Substitutions in a minibinder against a TerD domain-containing protein

The target was a TerD domain-containing protein from Bacillota.

Target sequence: MSISLVKGQKVDLTKNNPHLSVLKVGLGWDPMRGRSMDIDASALLLNENGKLTQTKNLVYFGNKNSPCGAVVHSGDNLTGHGAGDDEVITVSLQQLPPEVHRVVFIVNIFRFFSFGRRKDFSMVNNAYIRVLDASQDEEILRYNLTEDYKGMCSIRVGEVYRYGGEWKFGAIGEGSTITSLNELVKTYE

Starting minibinder sequence: DELERAVRQIASYAKYGLEGFAKWLAKRMVEAGFSKAQIEEFLDRYLELIGDKRFVELVRKFLKEQ

Co-folded model of the target and the binder:
Amino acid sequence: MSISLVKGQKVDLTKNNPHLSVLKVGLGWDPMRGRSMDIDASALLLNENGKLTQTKNLVYFGNKNSPCGAVVHSGDNLTGHGAGDDEVITVSLQQLPPEVHRVVFIVNIFRFFSFGRRKDFSMVNNAYIRVLDASQDEEILRYNLTEDYKGMCSIRVGEVYRYGGEWKFGAIGEGSTITSLNELVKTYE
Amino acid sequence: DELERAVRQIASYAKYGLEGFAKWLAKRMVEAGFSKAQIEEFLDRYLELIGDKRFVELVRKFLKEQ
């Protein structure tokens, strides 16, 4: 059954499930009143030193497929409503090249359409990340973001990473005051 | 200068996926209710400040495909 994670918790993905090959990484949140289209999810494919070695390894609404083909963004969800995930990023573990050591998932507030009033993640309810086994469409784990994100315009939510020849998931939940995805991504370059 | 700031923010994202981002932006401007005049003002300013003619052409192409 699904494991509920806390901030900083790390769990095995493949050690006890060696046939797990394709993950659906679902990210969701409850909309702020009248501003449901301002939040976007992205994935960074990083090397063993935690660095983004090419710009196309940022998978987001403008670049939906990693060069390796392993990480695919399902598309933009302009409203954060309903019972399902707001955005889904698919990760094919066996297709990740050896130099990709981790995939980090970020949510950020896209500010182009947010003229005037500054928005932060204290205005978003019930944000979460969950991981499903795509072959079974079954939730394996979930991490609900419960910390105070006042002043935070982005959150590193979680990551999938290599460990001892296996894959693990880590709940992160670290907020940032950096106001744009571009500026946040530059910290990995 | 809100328009200039918006232009520069969009330009910083476009470098990560020019065509895909242009398509996304065209869709989002229509869905956000931008008028044709507002869209053209943004694109004209983008061309003036950034100079990326290909990005502007891509956005216009995708706006026609709506």
């Amino acid at each position: 059954m699904s494991i509920s994670l806390v901030k900083g918790q790390k769990v095995d993905l493949t050690k006890n499930n060696p046939h797990l090959s394709v993950l659906k990484v679902g990210l969701g949140w409850d909309p702020m009143r009248g501003r449901s289209m301002d939040i976007d999810a992205s994935a960074l494919l990083l090397n063993e030193n935690g660095k983004l070695t090419q710009t196309k390894n940022l998978v987001y609404f403008g670049n939906k497929n990693s060069p390796c083909g392993a990480v695919v963004h399902s598309g933009d969800n302009l409203t954060g409503h309903g019972a399902g995930d707001d955005e889904v990023i698919t990760v094919s573990l066996q297709q990740l090249p050896p130099e990709v050591h981790r995939v980090v998932f970020i949510v950020n507030i896209f500010r182009f359409f947010s003229f005037g009033r500054r928005k932060d993640f204290s205005m978003v309810n019930n944000a979460y990340i969950r991981v499903l086994d795509a072959s079974q469409d079954e939730e394996i784990l979930r991490y609900n973001l419960t910390e105070d994100y006042k002043g935070m315009c982005s959150i590193r939510v979680g990551e999938v990473y290599r460990y001892g020849g296996e894959w693990k998931f880590g709940a992160i939940g670290e907020g940032s005051t950096i106001t744009s995805l571009n500026e946040l991504v530059k910290t990995y370059e | 200068d809100e328009l200039e700031r918006a232009v520069r923010q969009i330009a910083s994202y476009a470098k990560y996926g020019l065509e895909g981002f242009a398509k996304w932006l065209a869709k989002r401007m229509v869905e956000a209710g931008f008028s044709k005049a507002q869209i053209e003002e943004f694109l004209d300013r983008y061309l003036e400040l950034i100079g990326d003619k290909r990005f502007v052409e891509l956005v216009r192409k995708f706006l026609k495909e709506q």

All structures and binding outcomes here were predicted by computation, and none was measured.

The first candidate carried E31→R in the binder's second helix, where the glutamate had no lasting contact with the target. Its predicted affinity roughly matched that of the starting design, which remained the current lead. The arginine found no steady partner either, which probably explains why reversing the charge mattered so little.

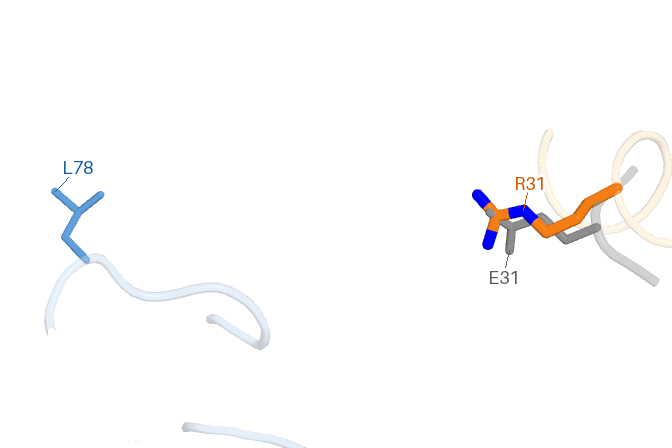
E31→R near target L78, with the old side chain in gray, the new one in orange and the target in blue. Here and below, any dashes link polar atoms that lie close in one sampled model; the text follows the consensus of the predictions, so the two can differ.

Next came Y13→R in the first helix. The tyrosine lay against target F61, F110 and L181, with a backbone hydrogen bond to Y60 and a hydrogen bond to the backbone of L181. Introducing arginine was predicted to lower binding, and it was dropped. The variant could not be placed reliably on the target, but a flexible, charged side chain plausibly made a poor replacement for a ring among hydrophobic neighbors.

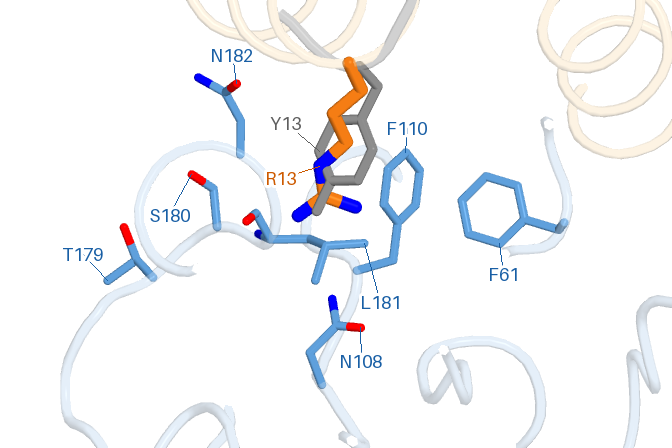
Y13→R, laid onto the earlier design's pose, with target F61, F110, L181 and nearby residues.

R28→N shortened a second-helix side chain that rested on target F113. Under this substitution, modelled affinity held about steady, and the lead was unchanged. The asparagine still reached F113, while binder Q9 gained contact with target F110 and a hydrogen bond to the backbone of R111. Arginine's length and charge seemed dispensable here.

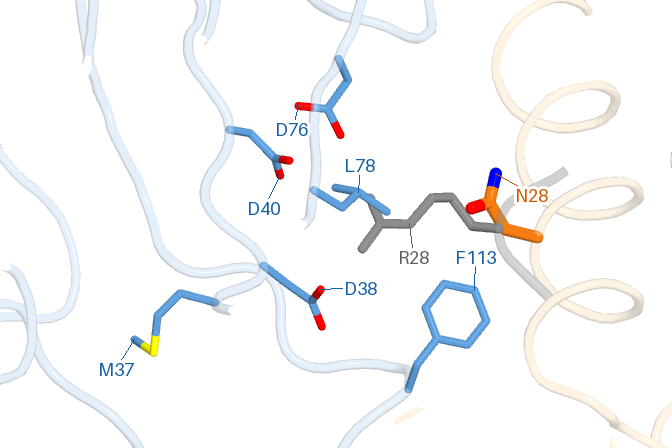
R28→N with target residues including D38, D40 and F113.

Y16→F removed a hydroxyl from the first helix. The tyrosine touched target T55, L58, Y60, N182 and V185 and hydrogen-bonded to N182. The predicted consequence was stronger binding, and this candidate became the current lead. Phenylalanine lost the hydrogen bond but kept those neighbors and added target L181, while binder M29 came against target F112. This largely nonpolar patch may have suited a plain ring, since a hydroxyl must shed water to enter an interface.

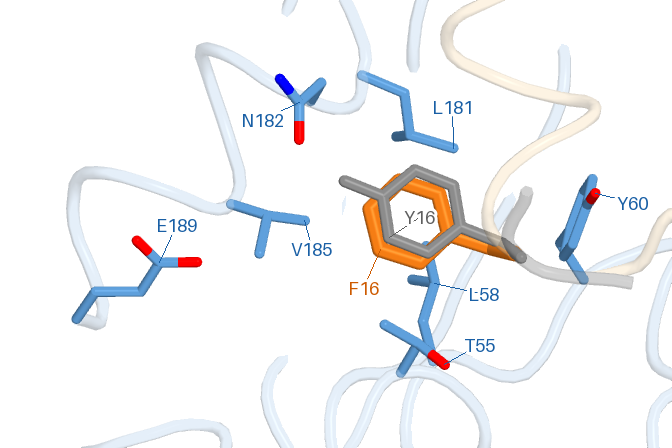
Y16→F among target T55, L58, Y60, L181, N182 and V185.

I10→M in the first helix was paired with A32→N in the second. The isoleucine contacted target F110 and F112, and the alanine contacted F113. The pair was a probable improvement in computed binding, and both substitutions joined F16 in the current lead. Each new residue kept its predecessor's partners. Flexible methionine may have fitted the aromatic rings better, or asparagine may have covered more of F113, but neither was tested alone.

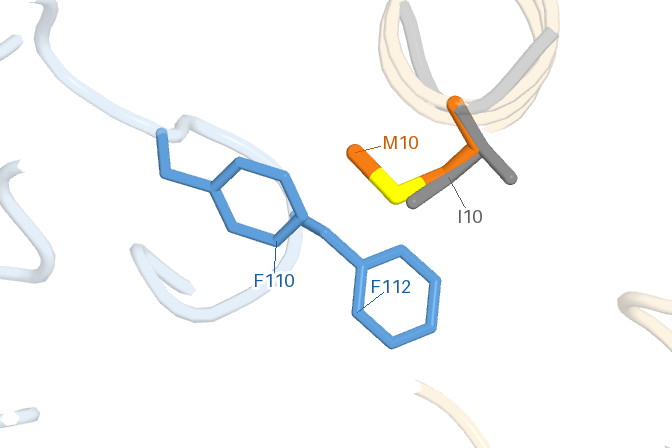
I10→M beside target F110 and F112.

Another candidate combined Y13→F with M29→N. In the current lead, Y13 touched target D40, Y60, F61, F110 and L181 and kept its backbone hydrogen bond to Y60, while M29 in the second helix only grazed target F112 and F113. Predicted affinity fell far below that of the lead, and the pair was discarded. No dependable binding arrangement emerged. Losing the hydroxyl near D40, making position 29 polar, or both could have been responsible.

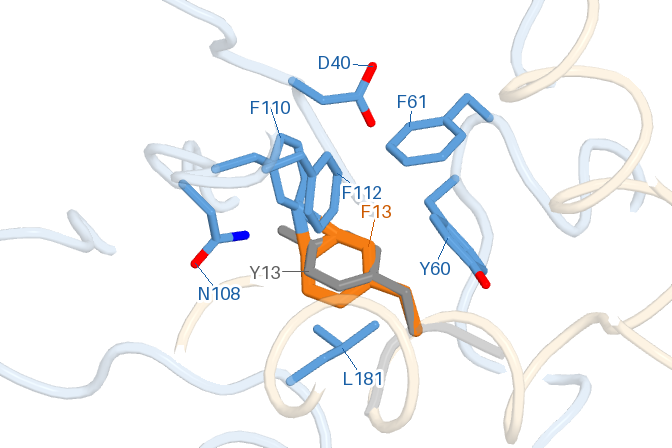
Y13→F with target residues including D40, Y60, F61 and F110.

Y13→H put a smaller ring into that same site among target D40, Y60, F61, F110 and L181. Introducing histidine was predicted to leave binding intact, and the lead kept its tyrosine. Histidine hydrogen-bonded to D40 and retained the other neighbors and the backbone bond to Y60. Binder S12 traded its packing against target N182 for a hydrogen bond to that residue's backbone. A flat ring bearing a polar group appeared sufficient at position 13.

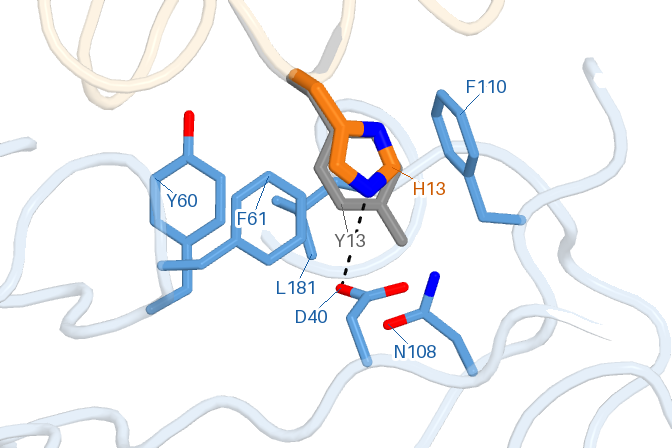
Y13→H among target D40, Y60, F61, N108, F110 and L181.

R5→M and F16→M were made together in the first helix. The arginine sat near the similarly charged target R111, and the phenylalanine occupied the patch formed by target T55, L58, Y60, L181, N182 and V185. Under these substitutions, computed affinity went down sharply, and neither was kept. The modelling gave no trustworthy pose. Loss of the ring at position 16 was a plausible cause, although its effect could not be separated from that of R5→M.

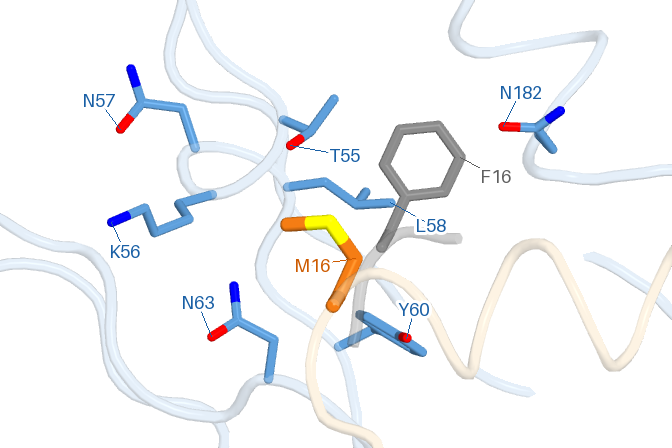
F16→M with target residues including T55, L58, Y60 and N182.

Q9→W replaced a first-helix glutamine that hydrogen-bonded to the backbone of target I109, R111 and T179 and leaned on R111. The predicted consequence was weaker binding, so glutamine stayed. Tryptophan touched target F110, R111, T179 and S180, but of the hydrogen bonds it kept only that to T179, and binder Y13 lost contact with target D40. The added bulk apparently could not make up for an amide able both to donate and to accept hydrogen bonds.

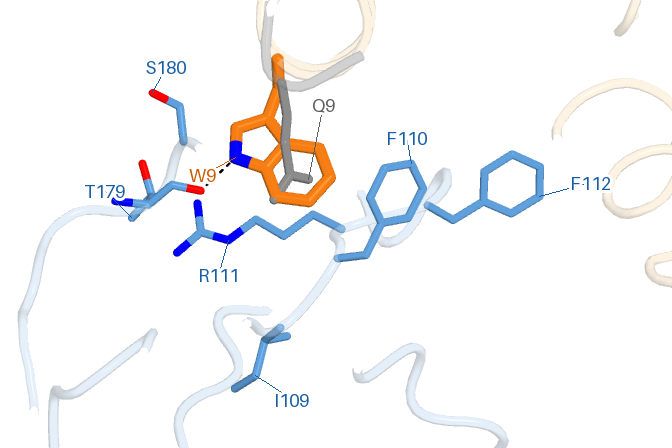
Q9→W beside target I109, F110, R111, F112, T179 and S180.

F21→T placed a small polar residue in the second helix, where the phenylalanine had met target F61 and F110. The predictions made this a large improvement, and it became the current lead. Threonine touched only F61, and binder S12 lost contact with target N182, so the contacts did not explain the gain. One possibility is that the large ring had crowded a region already rich in aromatic side chains.

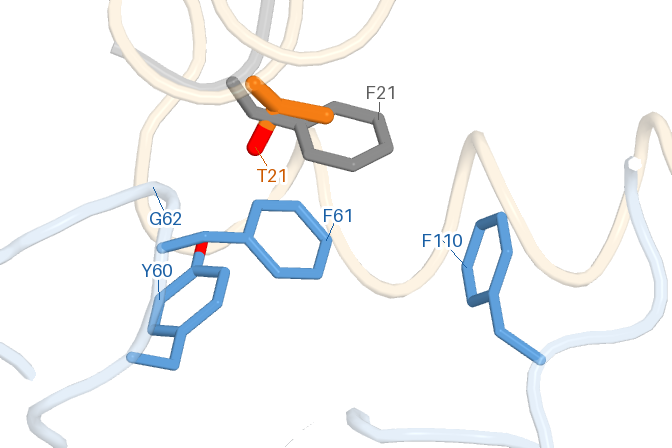
F21→T near target Y60, F61, G62 and F110.

F16→Y returned the hydroxyl to the ring lying against target T55, L58, Y60, L181, N182 and V185. This variant had lower predicted affinity than the current lead and was set aside. Tyrosine kept all those neighbors and regained its hydrogen bond to N182. Binder S12 also gained hydrogen bonds, while binder E2 and M29 lost contact with target G116 and F112, respectively. Phenylalanine had now been favored in two backgrounds, suggesting that the extra hydrogen bonding did not repay the cost of accommodating the hydroxyl.

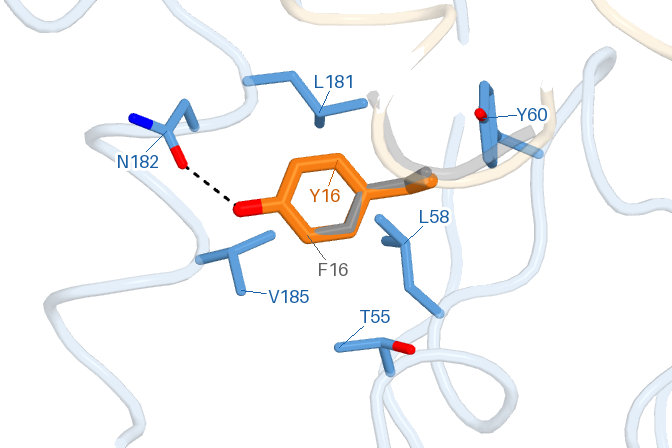
F16→Y among target T55, L58, Y60, L181, N182 and V185.

K15→E reversed the charge of a first-helix residue that touched and hydrogen-bonded to target N182. Introducing glutamate left expected binding about the same, and the lead retained lysine. Glutamate also hydrogen-bonded to N182, whose neutral amide can partner either a donor or an acceptor and so probably tolerated either charge.

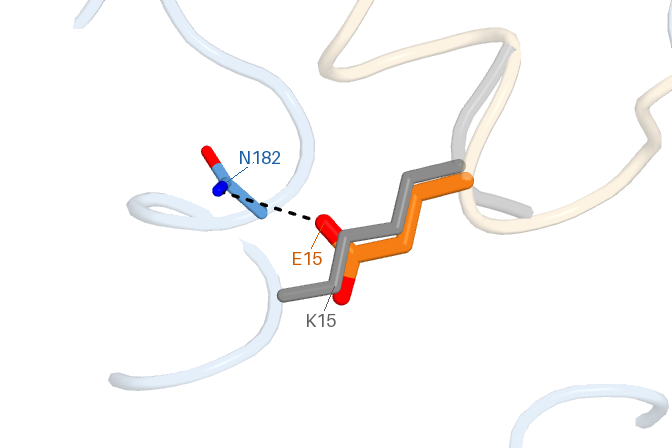
K15→E beside target N182.

R5→E put a negative charge where the binder's arginine had approached the positive target R111. Under this substitution, predicted affinity was little changed, and it was not carried forward. Glutamate nevertheless formed salt bridges with target R111 and R118. Such pairs often contribute little when water competes for the charges, which may have been the case here.

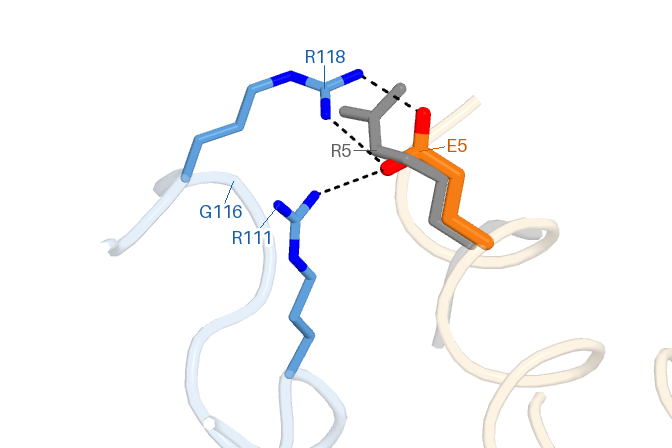
R5→E with target R111, G116 and R118.

F34→D altered a binder loop residue whose ring contacted target F112, F113 and F115. The computed consequence was preserved binding, with no change of lead. Aspartate kept only the F113 contact. Elsewhere, binder E2 gained a salt bridge with target R111, binder Q9 touched target T179, and binder R5 neared the like-charged target R118. These shifts may have offset the loss, or the ring may have contributed little.

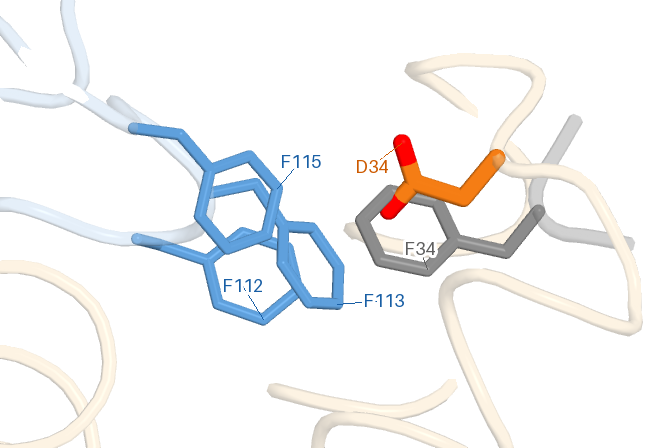
F34→D beside target F112, F113 and F115.

G20→M added a side chain in the second helix, where glycine had only brushed target F61 and G62. This was a probable impairment of modelled binding, and glycine was retained. Methionine reached target G62 and K64, while binder E2 formed a salt bridge with target R111 and binder Q9 settled against it. These added contacts did not account for the decline, though a long side chain may have hindered the helix's close approach to the target loop.

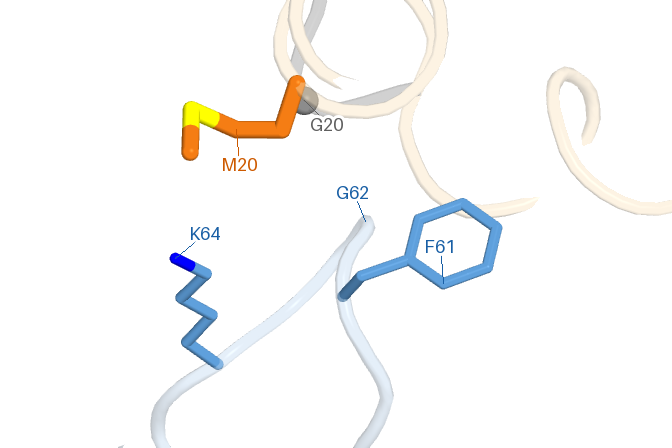
G20→M near target F61, G62 and K64.

Y13→T replaced the tyrosine, which in the current lead hydrogen-bonded to target D40 and lay among Y60, F61, F110 and L181. The variant's predicted affinity decreased, and the lead stood. Threonine kept the backbone bond to Y60 and the aromatic neighbors but no longer reached D40 or L181, and binder Q9 lost its hydrogen bond to target I109. Threonine was probably too short to span a site that tyrosine and histidine could both bridge.

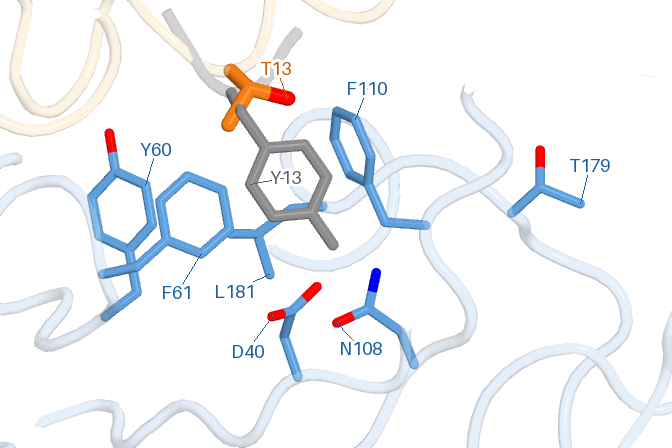
Y13→T with target residues including D40, Y60, F61, F110 and L181.

The best design overall carried I10→M, Y16→F, F21→T and A32→N. It was predicted to bind far better than the starting design, and its interface was modelled with confidence.

Final minibinder sequence: DELERAVRQMASYAKFGLEGTAKWLAKRMVENGFSKAQIEEFLDRYLELIGDKRFVELVRKFLKEQ

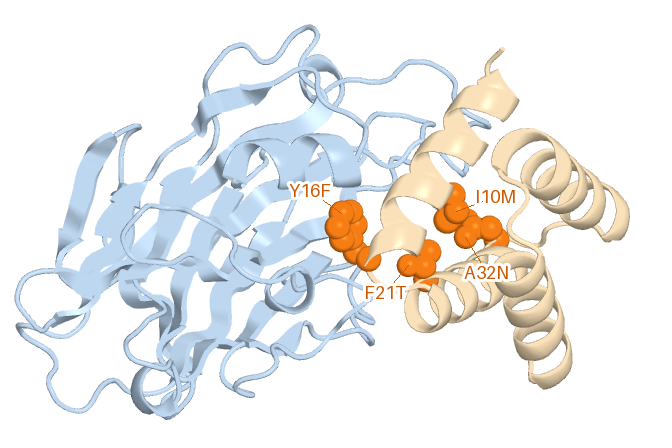
The whole final complex, with the target in pale blue, the binder in pale orange and the side chains that differ from the start as orange spheres.

Taken together, the predictions favored a binder anchored by its first helix. Position 9 suited a glutamine that bonded to the target backbone at I109, R111 and T179. Position 13 suited a polar ring, tyrosine or histidine, reaching from target D40 to L181. Position 16 suited phenylalanine against the patch around target L58, Y60 and V185. In the second helix, the predictions favored small residues facing target F61 and G62, namely glycine at 20 and threonine at 21.

The target's other interface phenylalanines, F110, F112, F113 and F115, were covered mainly by binder M10, W24, L25, R28, M29, N32, F34 and F42. Of these, M10 and N32 were favored only as a pair, and W24, L25 and F42 were never varied. The single substitutions at binder positions 5, 15, 28, 31 and 34 all altered charge with little predicted effect. The predictions argued against tryptophan at 9, arginine or threonine at 13, tyrosine at 16, and bulky residues at 20 or 21, and strongly against the pairs Y13→F with M29→N and R5→M with F16→M.